The binder, an antibody Fv, covered a patch of helices and loops on an HTH cro/C1-type domain-containing protein from Oceanospirillaceae. This surface combined several positively charged side chains with polar and hydrophobic ones, and included the end of the target chain. Every structure and binding outcome here came from a prediction model, and none was measured.

Target sequence: MQSDNPENACPWNDFESNSQQLDPLVESAIEVRKTLQLTQVKFSRRLGISVRTLRDWEQGRRHPCGAARTLLRCIAKHPDLIS

Starting design: VH: EVQLVQSGAEVKKPGASVKVSCKASGYTFTILAMYWVRQAPGQGLEWIGEILPGSGRTNFNEKFKSRATLTVDTSTSTAYLELSSLRSEDTAVYYCARGSNFDYWGQGTLVTVSS VL: DIQMTQSPSSLSASVGDRVTITCKASQNIDDDLAWFQQKPGKAPKGLIYSTSDLQSGVPSRFSGSGSGTDFTLTISSLQPEDFATYYCQQNLDDPVTFGQGTKVEIK

Predicted complex (target, then binder):
């Protein structure tokens, strides 16, 4: 069972932004995921977030905020931490 | 060019242990998990376990968990499978394979367990 | 454990034939399905990952399709080098499991 932790995704009202562009941090996370050869299911497990949250990020429906942004910045620099 | 080169064939007696090596080259060793799979003569493929070389974290098929040890040496880009308390039914070709996509495989290591 | 069941267990075909092999998972595996080719005495060779993505260097006559529990490997025009045993595999949940294999033989 996975839960949608609010700390992993911003409330809609607080982070309404340009939905035409994907968050650059999410773009880099997608590149990390593909480099590690991980599905969204396996990648979300390694990050400790629900697969629904990751799918929402990758589709641009929600944005990472708070601790999730720090996590994504860390793995962008050090993908081996979750490999 | 990615390569996985495994150690040579082994002949063991029941009760012994065997350690198979898999030397990786052509990519960043710590980025992808290393998988271990075996194939008994005339049989299909059976997953033993996996190791994440960056962290050393392992996951095992429960069937092997009590007897299998997976390690890596990142300085030589080499993964190791050790299987203890060998039985005749452990006779198989043992393979390493790279990443969740299993995109590259070692050539295989035949381990024969006989009295 | 997720069981993977291949059909048929063997088939005979001629060069040029279209060959279809199916793989059924005992529960939903999303698209985390791979196909492998193995010739006698050789290591398996990856053909397809994520249901339909060709591994590097694999000829375009190989294709994969399906989702959820039902998956298919297709060889559009069988070549002499394609006579081999084919395995499907799921890698969604531990333990990683393989189908029992499908042997493709010359007719």
């Amino acid at each position: 069972m996975q839960s949608d932790n609010p700390e992993n995704a911003c409330p809609w009202n607080d982070f309404e932004s340009n939905s035409q562009q994907l968050d650059p941090l999410v773009e880099s996370a997608i590149e990390v995921r593909k480099t590690l050869q991980l599905t969204q299911v396996k990648f979300s497990r390694r990050l400790g977030i629900s697969v629904r949250t990751l799918r929402d990020w990758e589709q641009g429906r929600r944005h990472p905020c708070g601790a999730a942004r720090t996590l994504l910045r860390c793995i962008a620099k050090h993908p081996d931490l979750i490999s | 060019e990615v390569q996985l080169v495994q150690s040579g064939a082994e002949v063991k007696k029941p009760g012994a242990s065997v350690k198979v090596s898999c030397k990786a080259s052509g990519y960043t060793f710590t980025i992808l998990a290393m998988y271990w799979v075996r194939q008994a003569p005339g049989q299909g493929l059976e997953w033993i376990g996996e190791i994440l070389p960056g962290s050393g974290r392992t996951n095992f098929n429960e069937k092997f968990k009590s007897r299998a040890t997976l390690t890596v040496d990142t300085s030589t880009s080499t993964a190791y499978l050790e299987l203890s308390s060998l039985r005749s039914e452990d006779t198989a070709v043992y393979y390493c394979a790279r990443g969740s996509n299993f995109d590259y495989w070692g050539q295989g290591t035949l381990v024969t367990v006989s009295s | 454990d997720i069981q993977m069941t291949q059909s048929p267990s063997s088939l005979s075909a001629s060069v040029g034939d279209r060959v279809t092999i199916t793989c059924k998972a005992s529960q939903n595996i999303d698209d985390d399905l791979a196909w492998f080719q193995q010739k006698p005495g050789k290591a398996p060779k990856g053909l397809i990952y994520s249901t339909s993505d060709l591994q590097s260097g694999v000829p375009s006559r190989f294709s994969g399709s399906g989702s959820g529990t039902d998956f298919t490997l297709t060889i559009s025009s069988l070549q002499p080098e394609d006579f081999a045993t084919y395995y499907c595999q799921q890698n969604l949940d531990d333990p990683v499991t393989f189908g029992q294999g499908t042997k493709v033989e010359i007719k």

Numbering runs sequentially along each chain shown, without an antibody numbering scheme. Each step began from the best design so far and was compared with it. Mutations were carried forward only where stated.

## Step 1: VH I31T and D103Y

Once VH I31T and D103Y were included, binding was expected to decrease. In CDR-H1, I31 had grazed target T35, L36 and S83, while D103 in CDR-H3 had hydrogen bonded to target Q37. The variant could not be placed confidently. Replacing the small carboxylate with a bulky ring may have cost that bond, but the two mutations could not be judged separately.

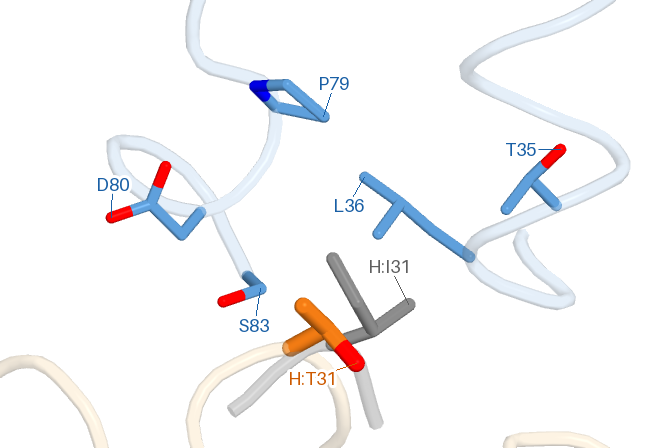
VH I31T, laid onto the earlier design's pose near target T35, L36, P79, D80 and S83, with the old side chain gray, the new one orange and target residues blue. Each close-up shows one of several predicted models, with close polar atoms joined by dashes; the description keeps to bonds found in a majority of the models.

## Step 2: VL N91R

With VL N91R in place, predicted binding fell. N91 in CDR-L3 had hydrogen bonded to target K42 through both backbone and side chain, whereas the variant had no reliable pose. Arginine probably suited this spot poorly, being longer and carrying the same charge as the lysine.

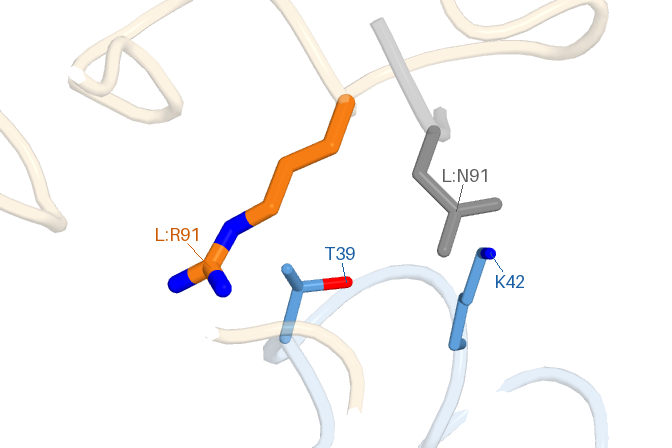
VL N91R beside target T39 and K42.

## Step 3: VH L32H

Per the model, VH L32H probably impaired recognition of the target. The CDR-H1 leucine had rested against target L36 and Q37, and with histidine the complex became uncertain. A polar ring was likely a poor substitute for a branched hydrocarbon against another leucine.

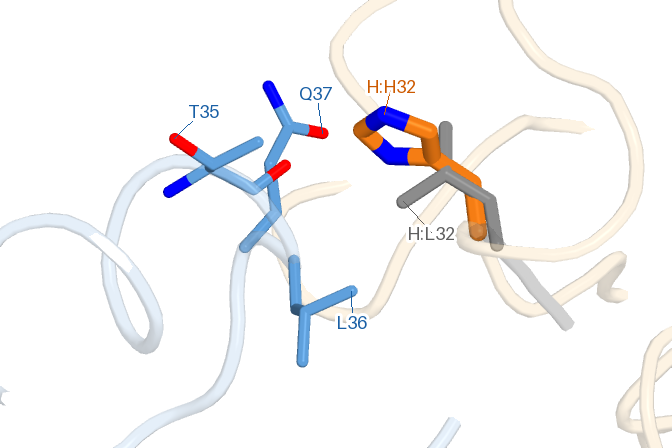
VH L32H with target T35, L36 and Q37.

## Step 4: VH P53T and VL D94E

VH P53T with VL D94E registered a rise in predicted affinity, and both were kept. Neither original residue had touched the target steadily. T53 now brushed target S83, while E94 in CDR-L3 still lacked a stable contact.

Nearby, VH G54 and S55 gained backbone-to-backbone hydrogen bonds with target S83. Removing proline's constraint may have let CDR-H2 settle against the chain end, although neither mutation was tested alone.

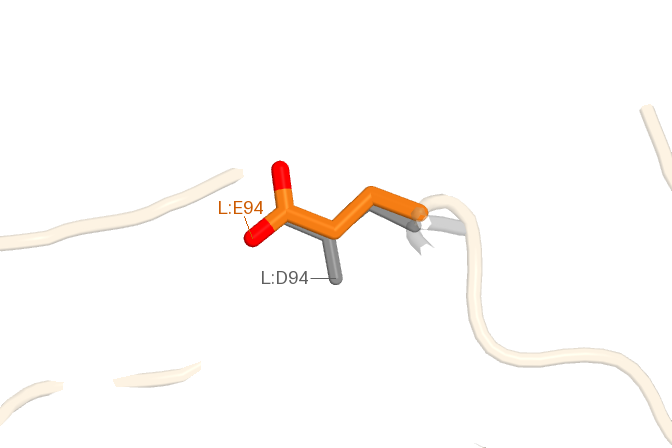
VL D94E, with no target residue close enough to draw.

## Step 5: VH T53R and D103E

For the VH T53R and D103E variant, predicted binding strength shrank sharply. T53 had lightly touched target S83, and D103 had hydrogen bonded to target Q37, but no trustworthy pose remained. Glutamate preserves charge while adding length, which can misalign a hydrogen bond. The large arginine in CDR-H2 could equally have been responsible.

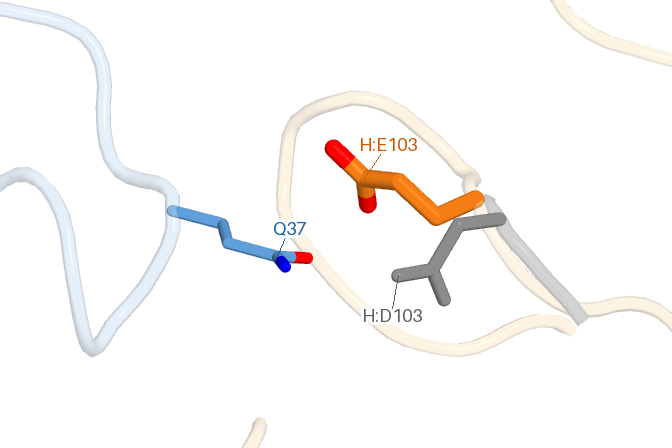
VH D103E next to target Q37.

## Step 6: VL N91Y

Once VL N91Y was introduced, binding was expected to decrease greatly. The asparagine had hydrogen bonded to target K42, and tyrosine left the model unsure how the proteins met. Arginine had also fared poorly here, suggesting that the position needed a compact hydrogen bond acceptor.

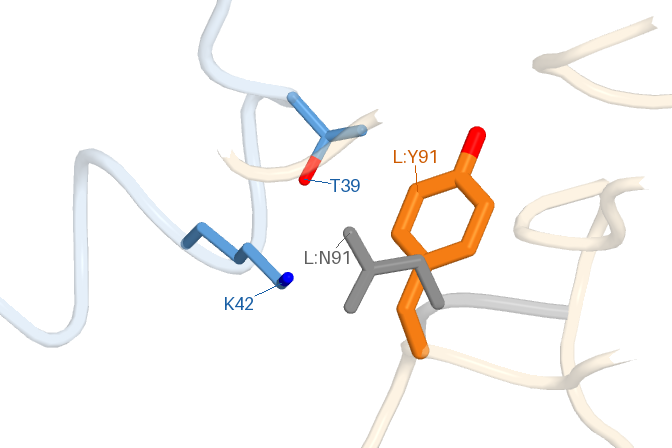
VL N91Y near target T39 and K42.

## Step 7: VH S55Y

With VH S55Y in place, modelled binding fell. The serine's backbone had hydrogen bonded to the backbone of target S83, while tyrosine only skimmed target L81 and S83. Accommodating the ring may have shifted CDR-H2, showing how a side chain can matter even to a backbone contact.

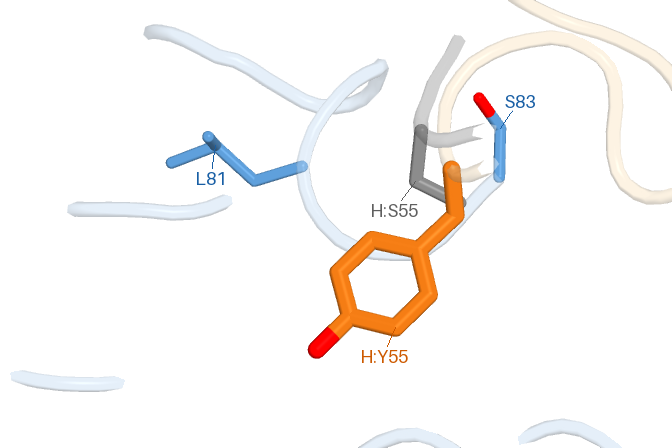
VH S55Y alongside target L81 and S83.

## Step 8: VL D31S and D32S

Per the model, VL D31S and D32S together probably enhanced recognition, and both were carried forward. In CDR-L1, position 31 had no steady target contact before or after, and position 32 kept its faint touch on target T39. The contacts did not explain the gain. Notably, it came with the removal of negative charge, despite the target's basic surface.

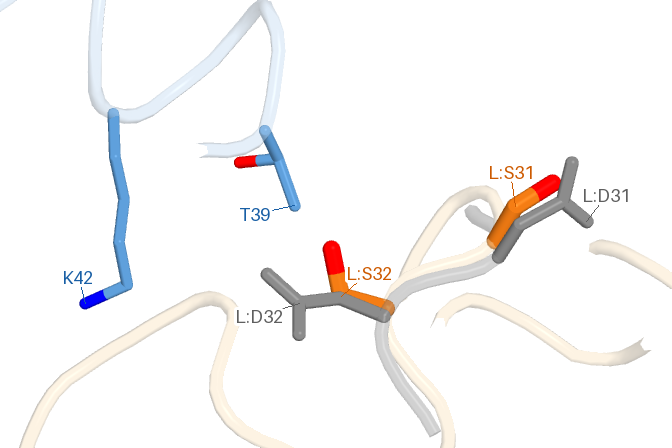
VL D31S and D32S with target T39 and K42.

## Step 9: VH G54S

VH G54S came back with lower predicted affinity. The glycine had been in light contact with target S83. Serine hydrogen bonded to that residue and to the backbone of target D80, against which it also packed. However, VH S55 lost its backbone bond to target S83. Glycine's flexibility may have supported a loop shape worth more than the added contacts.

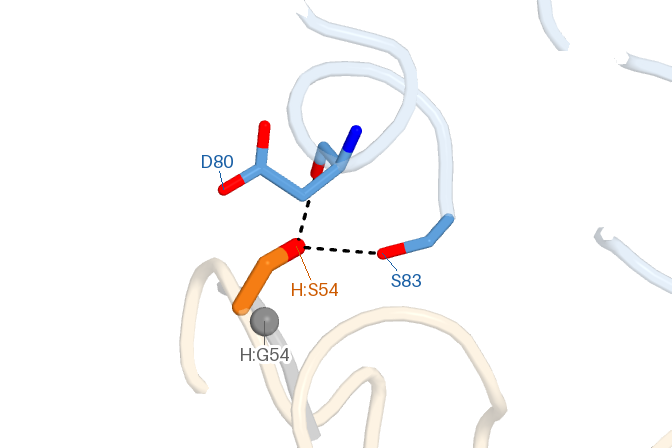
VH G54S near target D80 and S83.

## Step 10: VH G99Y and VL S50K

For the variant with VH G99Y and VL S50K, computed binding strength dropped steeply. G99 in CDR-H3 had grazed target Q37, and S50 in CDR-L2 had grazed target T39. With both enlarged, no confident placement emerged. Crowding by tyrosine or added positive charge from lysine could have contributed.

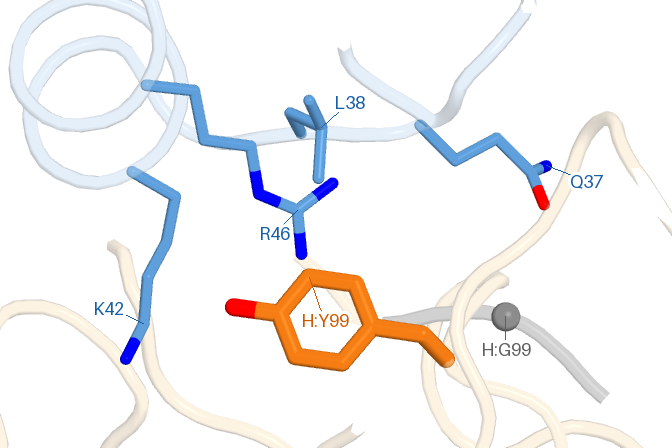
VH G99Y with target Q37, L38, K42 and R46.

## Step 11: VH Y35R

Once VH Y35R was included, binding was expected to decrease markedly. This CDR-H1 tyrosine had only just reached target K42, yet the variant had no dependable pose. Arginine may have repelled the lysine or disturbed packing within the antibody.

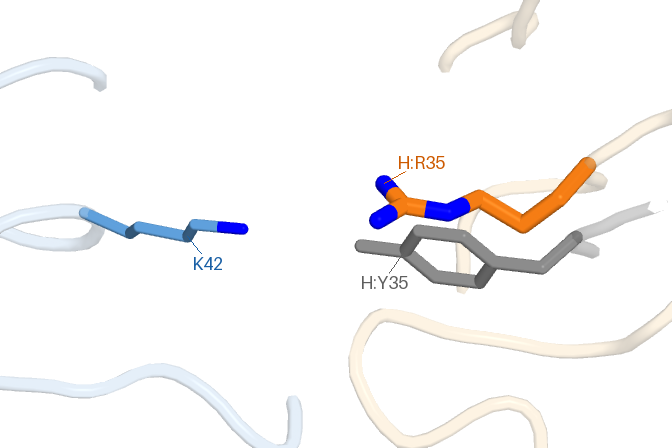
VH Y35R beside target K42.

## Step 12: VH L32R and F102Y

With VH L32R and F102Y in place, predicted binding fell a long way. L32 had packed against target L36 and Q37, and F102 in CDR-H3 had brushed target Q37. The variant's pose was uncertain. Together with L32H, this suggested that position 32 preferred a nonpolar side chain, though tyrosine's added hydroxyl might also have hurt.

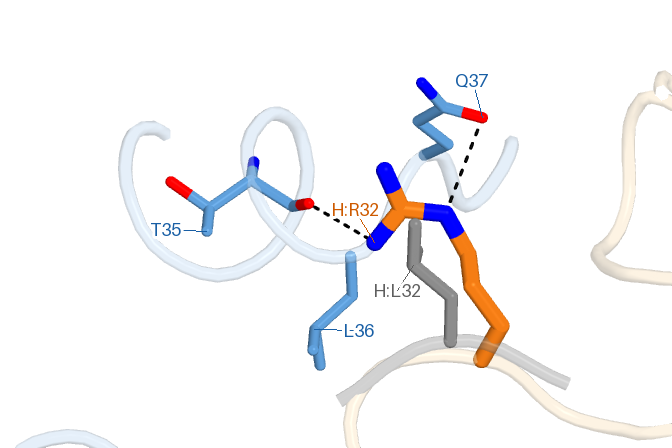
VH L32R near target T35, L36 and Q37.

## Step 13: VL P95T

Per the model, VL P95T probably enhanced recognition by a wide margin, and it was retained. Neither proline nor threonine made steady target contact, but their CDR-L3 neighbors gained some. VL L92 formed a backbone hydrogen bond to target T39, while VL D93 gained packing against target V41 and a backbone hydrogen bond to target K42. Proline restricts backbone angles, so replacing it plausibly let the loop fit more closely.

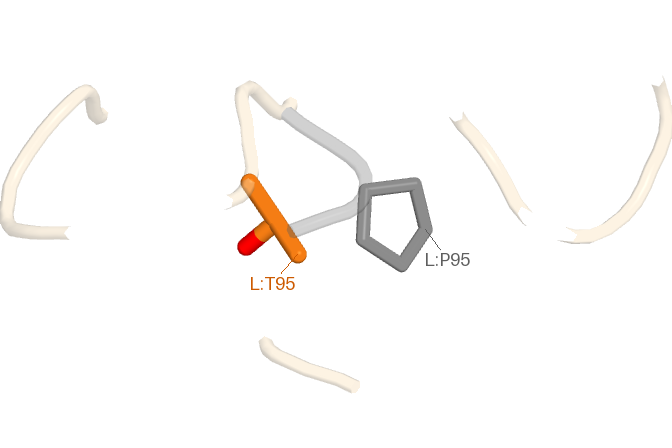
VL P95T, with no target residue within drawing range.

## Step 14: VH N101Q and VL D93W

VH N101Q with VL D93W registered a decline in predicted affinity. In CDR-H3, glutamine still packed against target Q37 but lost the asparagine's backbone hydrogen bond to it. Tryptophan preserved the contacts with target V41 and K42, but replaced the salt bridge to target R45 with packing.

VH S100 also shifted its packing from target Q37 to K42, and VL L92 lost its bond to target T39. The extra bulk apparently failed to make up for the lost polar contacts, though neither mutation could be singled out.

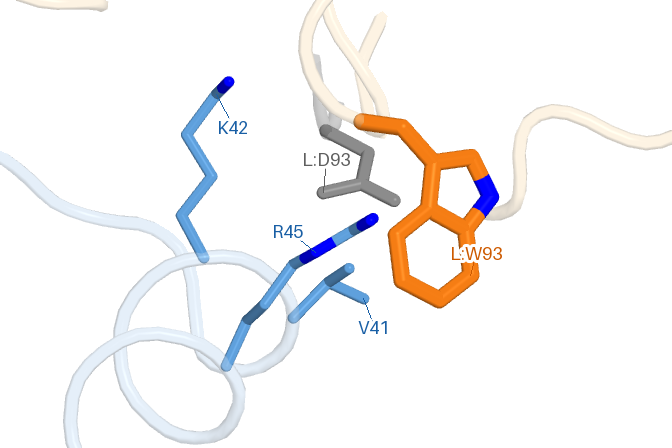
VL D93W with target V41, K42 and R45.

## Step 15: VH L52N and N101S

For the VH L52N and N101S variant, predicted binding strength shrank considerably. L52 in CDR-H2 had packed against target R46 and S83. Asparagine kept the contact with the serine and hydrogen bonded to its backbone, but lost the arginine. S101 retained the backbone bond to target Q37 while exchanging packing for a side-chain hydrogen bond.

VH S55 also lost its bond to target S83, and VH S100 stopped packing against target Q37. The pair's new hydrogen bonds seemingly could not offset these losses.

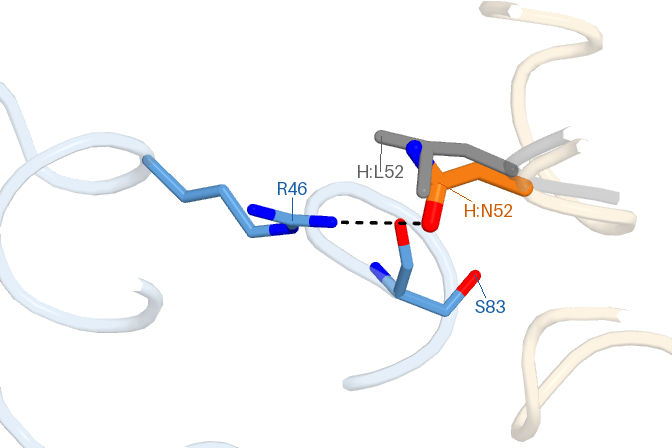
VH L52N near target R46 and S83.

## What the predictions favored

The best design overall came from step 13 and carried VH P53T with VL D31S, D32S, D94E and P95T. It was predicted to bind far better than the starting design, with a confidently modelled interface.

Final design: VH: EVQLVQSGAEVKKPGASVKVSCKASGYTFTILAMYWVRQAPGQGLEWIGEILTGSGRTNFNEKFKSRATLTVDTSTSTAYLELSSLRSEDTAVYYCARGSNFDYWGQGTLVTVSS VL: DIQMTQSPSSLSASVGDRVTITCKASQNIDSSLAWFQQKPGKAPKGLIYSTSDLQSGVPSRFSGSGSGTDFTLTISSLQPEDFATYYCQQNLDETVTFGQGTKVEIK

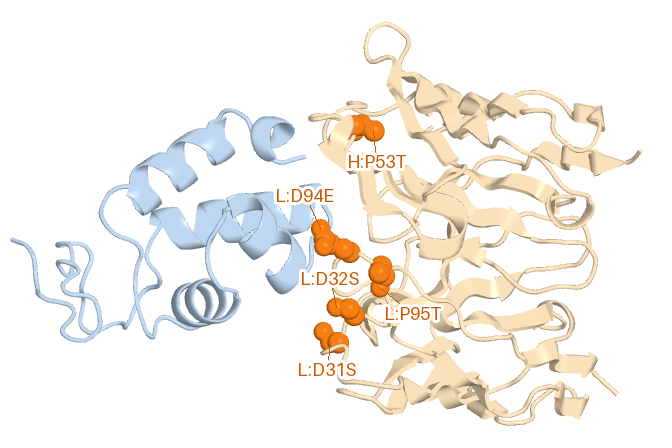
The whole final complex, with the target pale blue, the binder pale orange and side chains that differ from the start as orange spheres.

On VH, the predictions favored nonpolar leucines at positions 32 and 52, against target L36 and R46 respectively. Target Q37 was held by short polar residues, VH S100, N101 and D103. Target S83 was met by the backbones of VH T30, G54 and S55, with small residues preferred at the latter two positions.

On VL, the favored design placed compact N91 at target K42, L92 at target T39 and V41, and E94 against target R45. Acidic VL D30 and D93 formed salt bridges with target R55 and R45 respectively, while neutral serines sufficed at VL 31 and 32. Threonine was preferred to proline at VL 95, and possibly at VH 53, apparently because it helped neighboring residues engage.

The predictions argued against adding positive charge near target K42, putting bulky side chains at VL 91 or VH 55, and trading established packing or backbone bonds for new polar contacts.